# Reshaping a minibinder for a NifU-like protein

The target was a NifU-like protein involved in Fe-S cluster formation, from Puniceispirillum.

Target sequence: MDALYQKQILSLAHSARASTLDFTPAYTASCNNPVCGDRVTVSIAIKAEHISDINVAVKGCALCEAGAGLLLESARHEHLDRINALGTSLRAFLDTGNEDEKQPGDETSTQIQVFAPVKPISNRHKCVTLAFDAFDEAIGLFRADRDLVKSP

Starting binder: MSMEEKARRWARKNGYTKNPSLFDFGGSVILVFDDKGELRFFKFMKKTLEVYEMDDNNELHFVDRL

Predicted structure:
């Protein structure tokens, strides 16, 4: 277990703890992990379908904070679809034991690789992904608003 | 006094107070803080009261005893 809490994971967890809500969010969503009691709240501001600002608030373990830290460090100024794709890649990475998969040109995999020690600990996978679940919910609120404006 | 409180006190005495985070792992507490644009990591052992700094290879180097 000492290999699990390396400086790279702790650095991400530290980033999440240092996050402060210093903007007026357009969308906020929370997700809970009922198994371990973790909770993540994601607050975002959006301009032109890009994340202009983001805050994460975590009540949970260091892995939950590290997952939120990855989201925080990856999302600023990025198109919202890219962050949805990052979350999908993270979930696939944690779930796969398949050594034969080929993923040429996937440069975001190095950020995800920080979580390689979590792959064999399946009951901790949700800790790592919970922030991305909350992000997906917040983006769902944005998309619902966008769809209402487009509806004649 | 909890190890978290001891670690915060130790951090204040040494001036390690910029953006500190404390993580409790049961047998130890890890302090993370900003030092001149870089993060530093100190591990506080609950049983021995020893303080170690973590290096870039995640190896521990003795620094102090509480």
């Amino acid at each position: 277990m000492d290999a699990l809490y390396q400086k790279q994971i702790l650095s991400l967890a530290h980033s999440a703890r240092a996050s402060t809500l210093d903007f007026t969010p357009a969308y906020t969503a929370s997700c809970n992990n009922p198994v371990c009691g973790d909770r993540v709240t994601v607050s975002i501001a959006i301009k032109a379908e890009h994340i202009s600002d983001i805050n994460v608030a975590v009540k949970g373990c260091a892995l939950c904070e590290a997952g939120a830290g990855l989201l925080l460090e990856s999302a600023r100024h990025e198109h919202l679809d890219r962050i949805n794709a990052l979350g999908t890649s993270l979930r696939a990475f944690l779930d796969t034991g398949n050594e034969d998969e080929k993923q040429p040109g996937d440069e975001t995999s190095t950020q995800i690789q920080v979580f390689a020690p979590v792959k064999p600990i399946s009951n901790r996978h949700k800790c790592v992904t919970l922030a991305f679940d909350a992000f997906d919910e917040a983006i769902g609120l944005f998309r619902a608003d966008r769809d209402l404006v487009k509806s004649p | 006094m909890s190890m978290e409180e001891k670690a915060r006190r130790w951090a204040r005495k040494n001036g390690y107070t910029k953006n500190p985070s404390l993580f409790d792992f049961g047998g130890s507490v890890i302090l993370v803080f900003d030092d001149k644009g870089e993060l530093r990591f100190f591990k506080f052992m609950k049983k021995t009261l020893e303080v170690y700094e973590m290096d870039d290879n995640n190896e521990l180097h003795f620094v102090d005893r509480l």

Every structure and binding outcome here was predicted by computer, and none was measured.

Round 1. Following the binder mutations F23→W and D55→Q, the complex showed improved predicted binding, and this design became the reference, the best so far. On the first strand, W23 kept phenylalanine's packing against target L10, A13, R17 and A62, reached H14 and hydrogen-bonded to E65. Binder position 55 lost a backbone hydrogen bond to target K7, so the larger ring is a plausible but untested source of the gain.

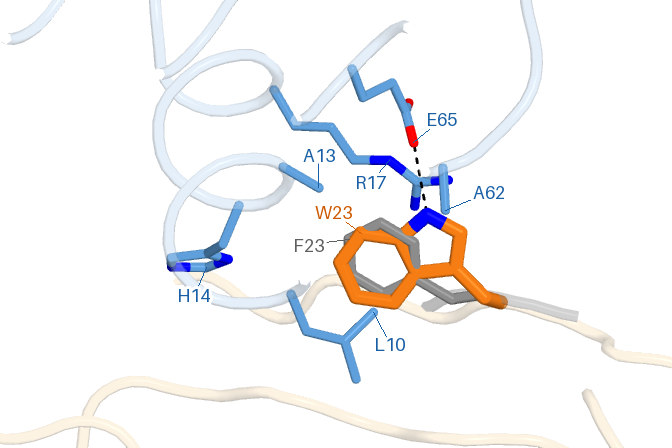
F23→W beside target L10, H14, R17 and E65, with the old side chain gray, the new one orange and target residues blue. Only one of the repeated predictions is pictured each time, with dashes for its possible hydrogen bonds; some don't hold up in repeat predictions, and the text doesn't count them.

Round 2. Judged against the reference, S21→Y, Q55→R and N58→K greatly diminished predicted binding. Binder S21 had hydrogen-bonded to target H14, while Q55 and N58 lay by target K7 and Q6. No reliable pose emerged to show what replaced those contacts.

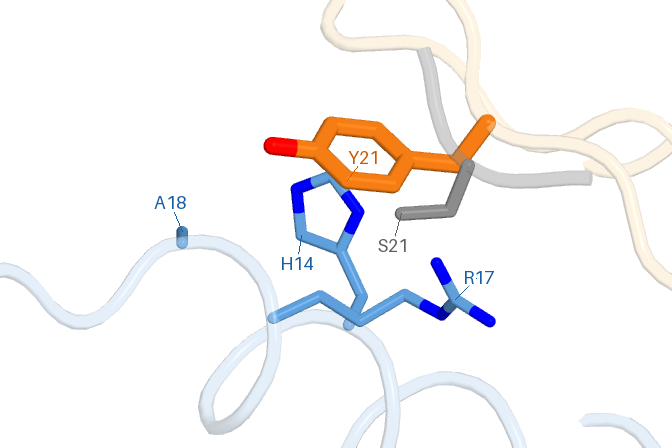
S21→Y near target H14, R17 and A18.

Round 3. With W23→F, V32→L and Q55→D, the modelled association seemed to deteriorate sharply. The binder shifted, moving F23 onto target A62, L63 and R124, while L32 met target L10 as well as H14. Hydrogen bonds to target E65 and from binder S21 to target H14 disappeared, perhaps outweighing the new contacts.

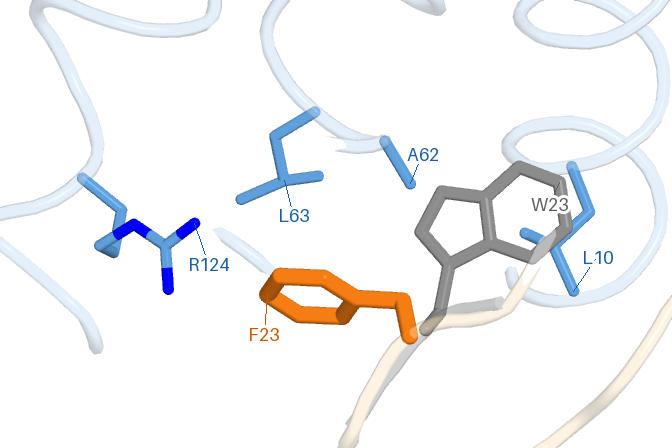
W23→F among target L10, A62, L63 and R124, with the old binder laid onto the new pose.

Round 4. After D34→I and D56→E, the complex showed severely impaired predicted binding. Binder E56 preserved the salt bridge to target K7, but I34 lost aspartate's hydrogen bond to target H14 and found no stable contact. That suggests H14 benefits from a polar partner on the binder's second strand.

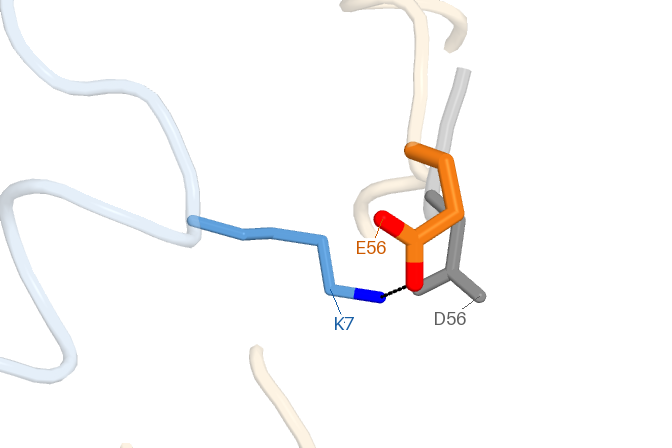
D56→E beside target K7.

Round 5. Compared with the reference, S21→Y, W23→I and V32→A improved predicted binding and were carried forward. Binder Y21 still hydrogen-bonded to target H14 and extended its packing to A13 and R17. In a shifted pose, the smaller I23 settled against target L10, A62 and L63, and binder position 32 exchanged target H14 for L10. Binder F25 left target L10 and A62 and picked up Q6 and I9. Moving bulk from position 23 to 21 may have suited this arrangement.

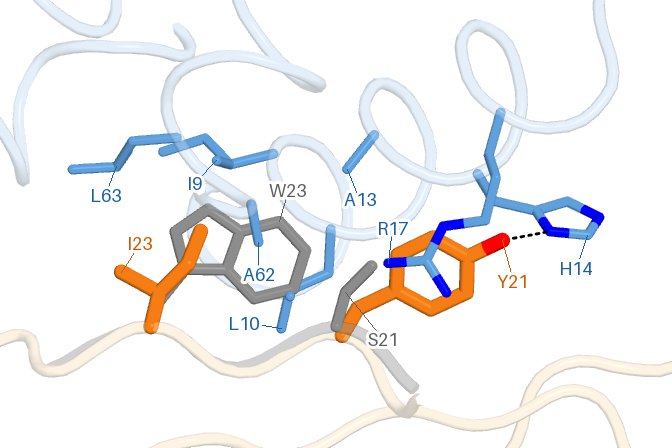
W23→I and S21→Y near target L10, H14, R17 and L63, with the old binder laid onto the new pose.

Round 6. With I23→L and F41→L, the predicted association appeared to weaken greatly. Both leucines kept their predecessors' target partners: L10, A62 and L63 for the first, K7 and L10 for the second. Target K7 lost binder M54 but gained a salt bridge with binder D56. These contacts do not explain so large a drop.

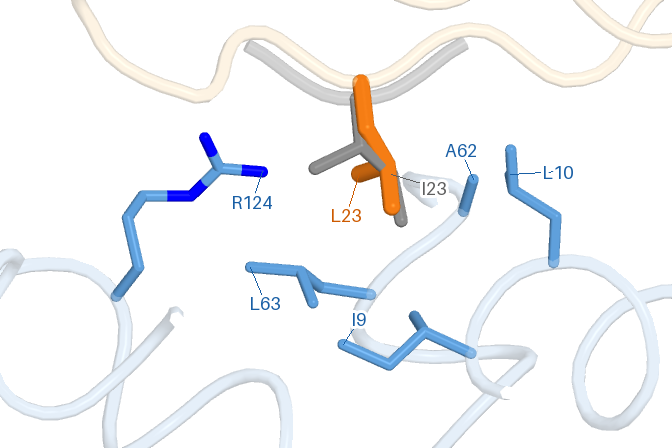
I23→L among target L10, A62 and L63.

Round 7. Following Y21→P, I23→F and F25→S, predicted binding was badly impaired, with no dependable pose. Proline lacks the hydroxyl and aromatic ring that tyrosine offered target H14, and it can disrupt a strand. Serine probably could not replace binder F25 against target Q6, I9 and P117.

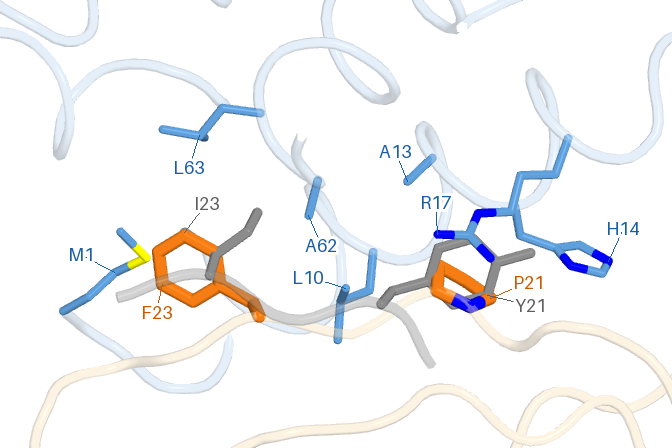
Y21→P and I23→F near target L10, H14, R17 and A62.

Round 8. Relative to the reference, Y21→W, F25→V and A32→I conferred much weaker predicted binding, and the pose was uncertain. Larger side chains at binder positions 21 and 32 may have crowded target H14 and L10, while valine offered less reach toward target I9 and P117.

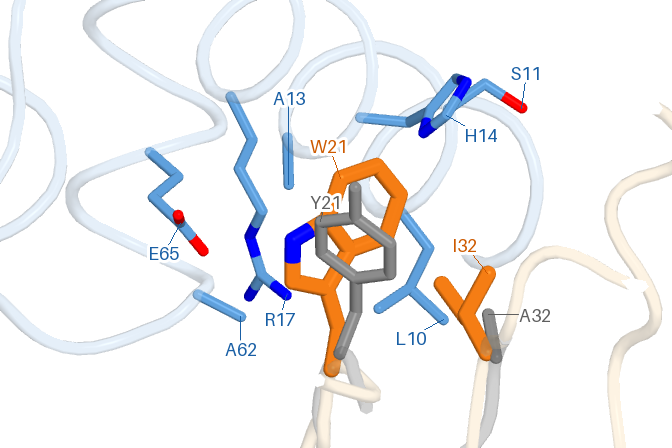
Y21→W and A32→I near target L10, H14 and R17, with the variant laid onto the earlier pose.

Round 9. With Y21→F, F25→E and N58→S, the modelled association seemed to worsen markedly, leaving no trustworthy placement. Binder position 21 lost its hydroxyl near target H14, and a charge replaced the ring that had rested on target I9 and P117. Either could have mattered, whereas binder N58 had only grazed target L4.

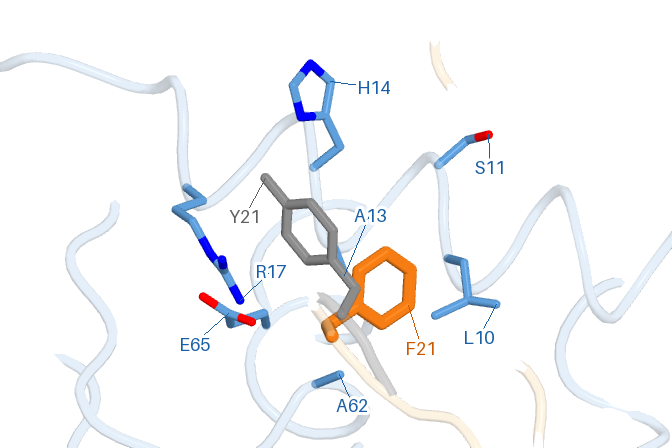
Y21→F near target A13, H14 and R17, with the variant laid onto the earlier pose.

Round 10. After A32→K and M54→Q, the complex showed far poorer predicted binding and no convincing pose. Binder A32 had sat against target L10, probably an awkward spot for a long, charged lysine. Glutamine also made the binder more polar where M54 had packed against target A3 and K7.

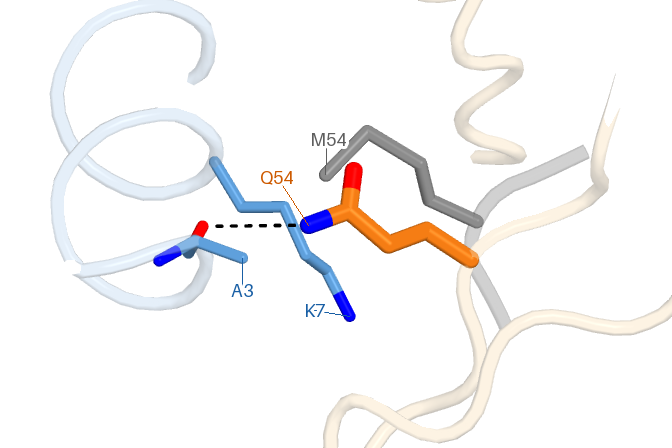
M54→Q beside target A3 and K7.

Round 11. Set against the reference, I23→Y, D34→S and Q55→D sharply reduced predicted binding. The pose moved, and binder Y23 hydrogen-bonded to the backbone of target H14 but lacked isoleucine's contact with target L63. H14 lost both its hydrogen bond with binder Y21 and its packing with position 34, and binder D55 only brushed target K7. The new bond apparently could not compensate.

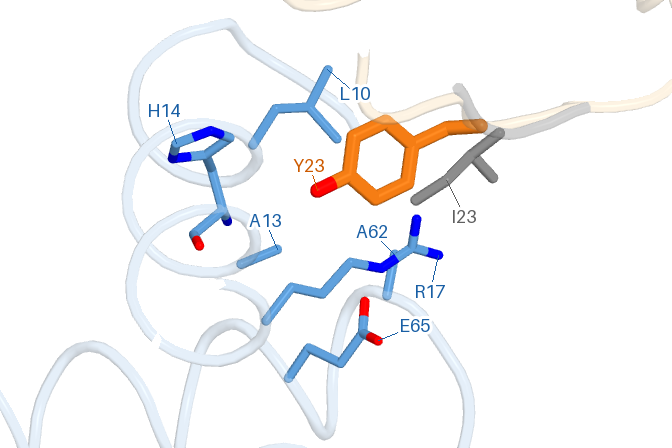
I23→Y near target L10, H14, R17 and A62, with the old binder laid onto the new pose.

Round 12. With Y21→E and I23→F, the computed association seemed to deteriorate steeply. Binder E21 formed a salt bridge with target R17 but gave up A13 and H14. As the pose shifted, binder F23 turned from target L63 toward A13 and R17, and binder F25 left target Q6 and I9. A charge pair may have been a poor trade for that packing.

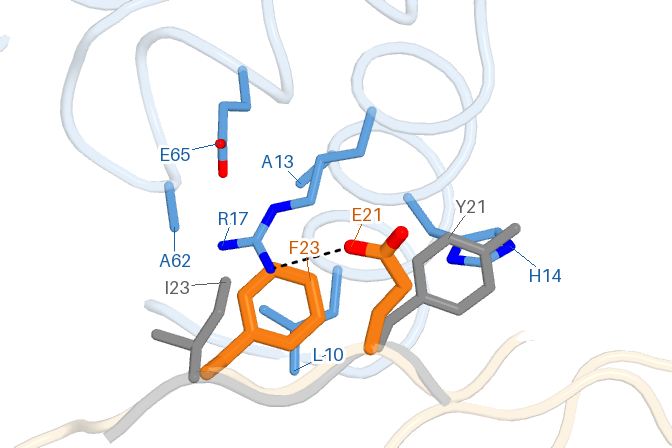
I23→F and Y21→E near target L10, A13, H14 and R17, with the old binder laid onto the new pose.

Round 13. Following I30→Y and L39→Q, predicted binding fell heavily, and the binder could not be placed reliably. Tyrosine may have been too bulky where binder I30 met target Q6 and L10, and glutamine a poor fit where binder L39 met target S11 and H14.

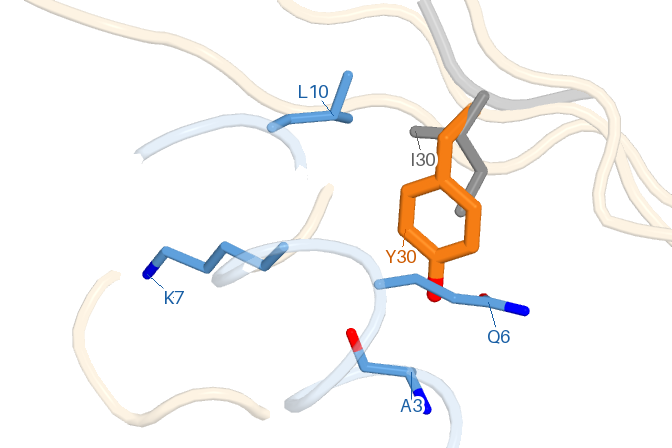
I30→Y beside target A3, Q6, K7 and L10.

Round 14. Judged against the reference, P20→R, L22→D and F25→L conferred far weaker predicted binding, without a credible pose. Binder P20 and L22 had made only glancing contacts, though they may have shaped the backbone. Losing the F25 ring from target Q6, I9 and P117 is another possible cause.

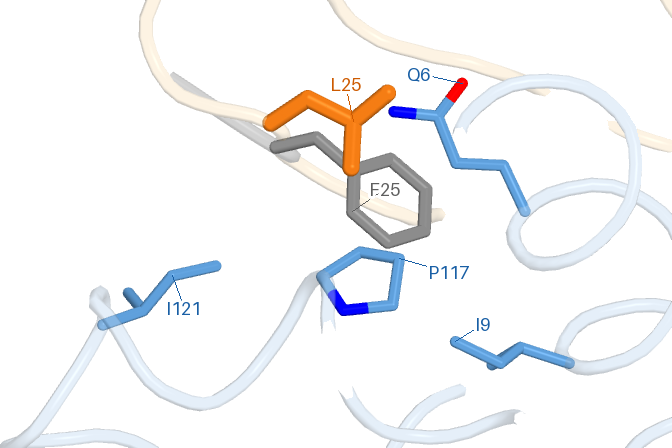
F25→L near target Q6, I9, P117 and I121, with the variant laid onto the earlier pose.

Round 15. With Y21→I, L22→Y and D34→E, the modelled association seemed to improve, making this the new reference. Binder I21 lost tyrosine's hydrogen bond but added target L10 to its contacts with A13, H14 and R17. Binder E34, longer than aspartate, now hydrogen-bonded to target H14, possibly freeing position 21 to be wholly nonpolar. Binder Y22 only skimmed target A62. The backbone hydrogen bond to target R17 passed from binder N19 to P20, and binder K43 hydrogen-bonded to target Q6.

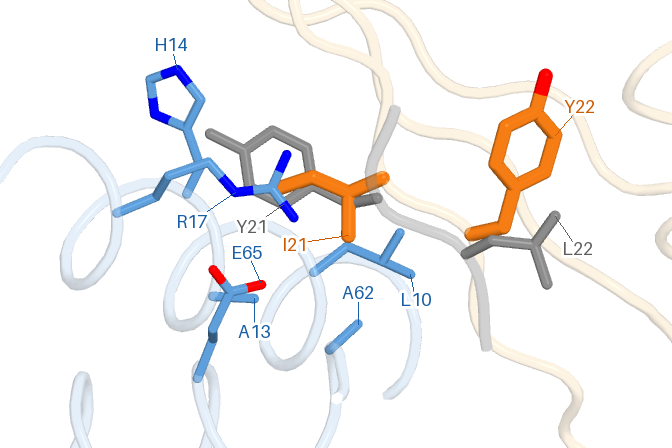
Y21→I and L22→Y near target L10, A13, H14, R17 and A62.

Round 16. After F25→L, L39→M and M54→K, the complex showed greatly impaired predicted binding, and its pose was unresolved. Binder F25 had covered target Q6, I9, L10 and P117, and binder L39 had met target S11 and H14. Besides disturbing that packing, the mutations may have put a repelling charge beside target K7.

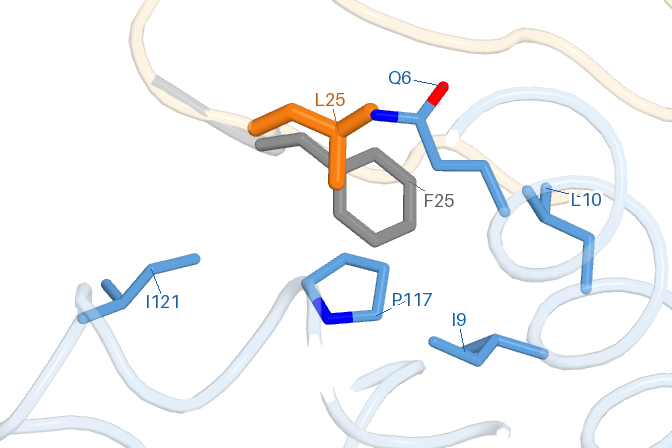
F25→L near target Q6, I9, L10 and P117, with the variant laid onto the earlier pose.

Round 17. Compared with the reference, I30→V, F41→A and M54→R drastically diminished predicted binding and gave no reliable pose. Shrinking binder positions 30 and 41 probably left target L10 less covered, and arginine brought a positive charge where methionine had touched target K7.

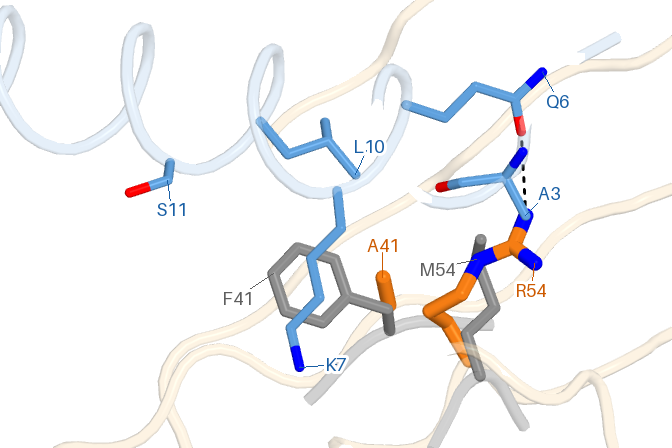
M54→R and F41→A near target A3, K7 and L10.

The best design came from round 15 and was predicted to bind far better than the start. It carried S21→I, L22→Y, F23→I, V32→A, D34→E and D55→Q.

Final binder: MSMEEKARRWARKNGYTKNPIYIDFGGSVILAFEDKGELRFFKFMKKTLEVYEMQDNNELHFVDRL

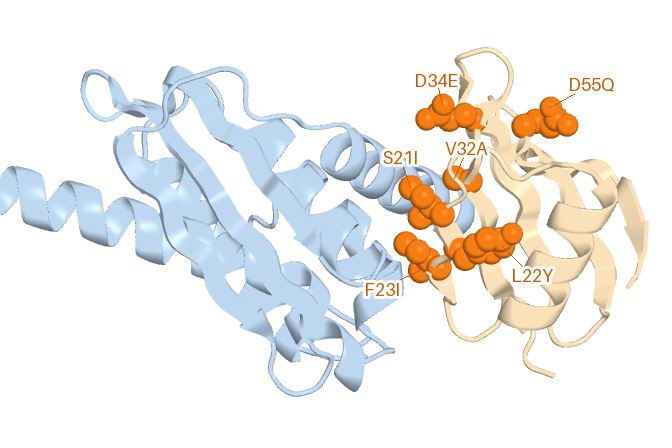
The final complex, with the target pale blue, the binder pale orange and side chains that differ from the start as orange spheres.

Because mutations always came in groups, preferences at single positions remain inferences. The predictions favor a nonpolar binder sheet around target L10, built from I21, I23, I30, a small A32 and an aromatic F41. Binder I23 also reaches target A62 and L63, and returning to a ring there never helped. Around this core, they favor a hydrogen-bond partner for target H14, such as binder E34, with L39 packed alongside. Hydrogen bonds from binder P20, K43 and Q55 to target R17, Q6 and K7, respectively, complete the edge.

The predictions also favor keeping the binder's F25 ring against target I9 and P117, and its uncharged M54 against target A3 and K7, since every variant replacing either lacked a reliable pose. They argue against bulk or charge at binder position 32, smaller side chains at 25 or 41, polar or positive ones at 54, and a residue at 34 that loses touch with target H14.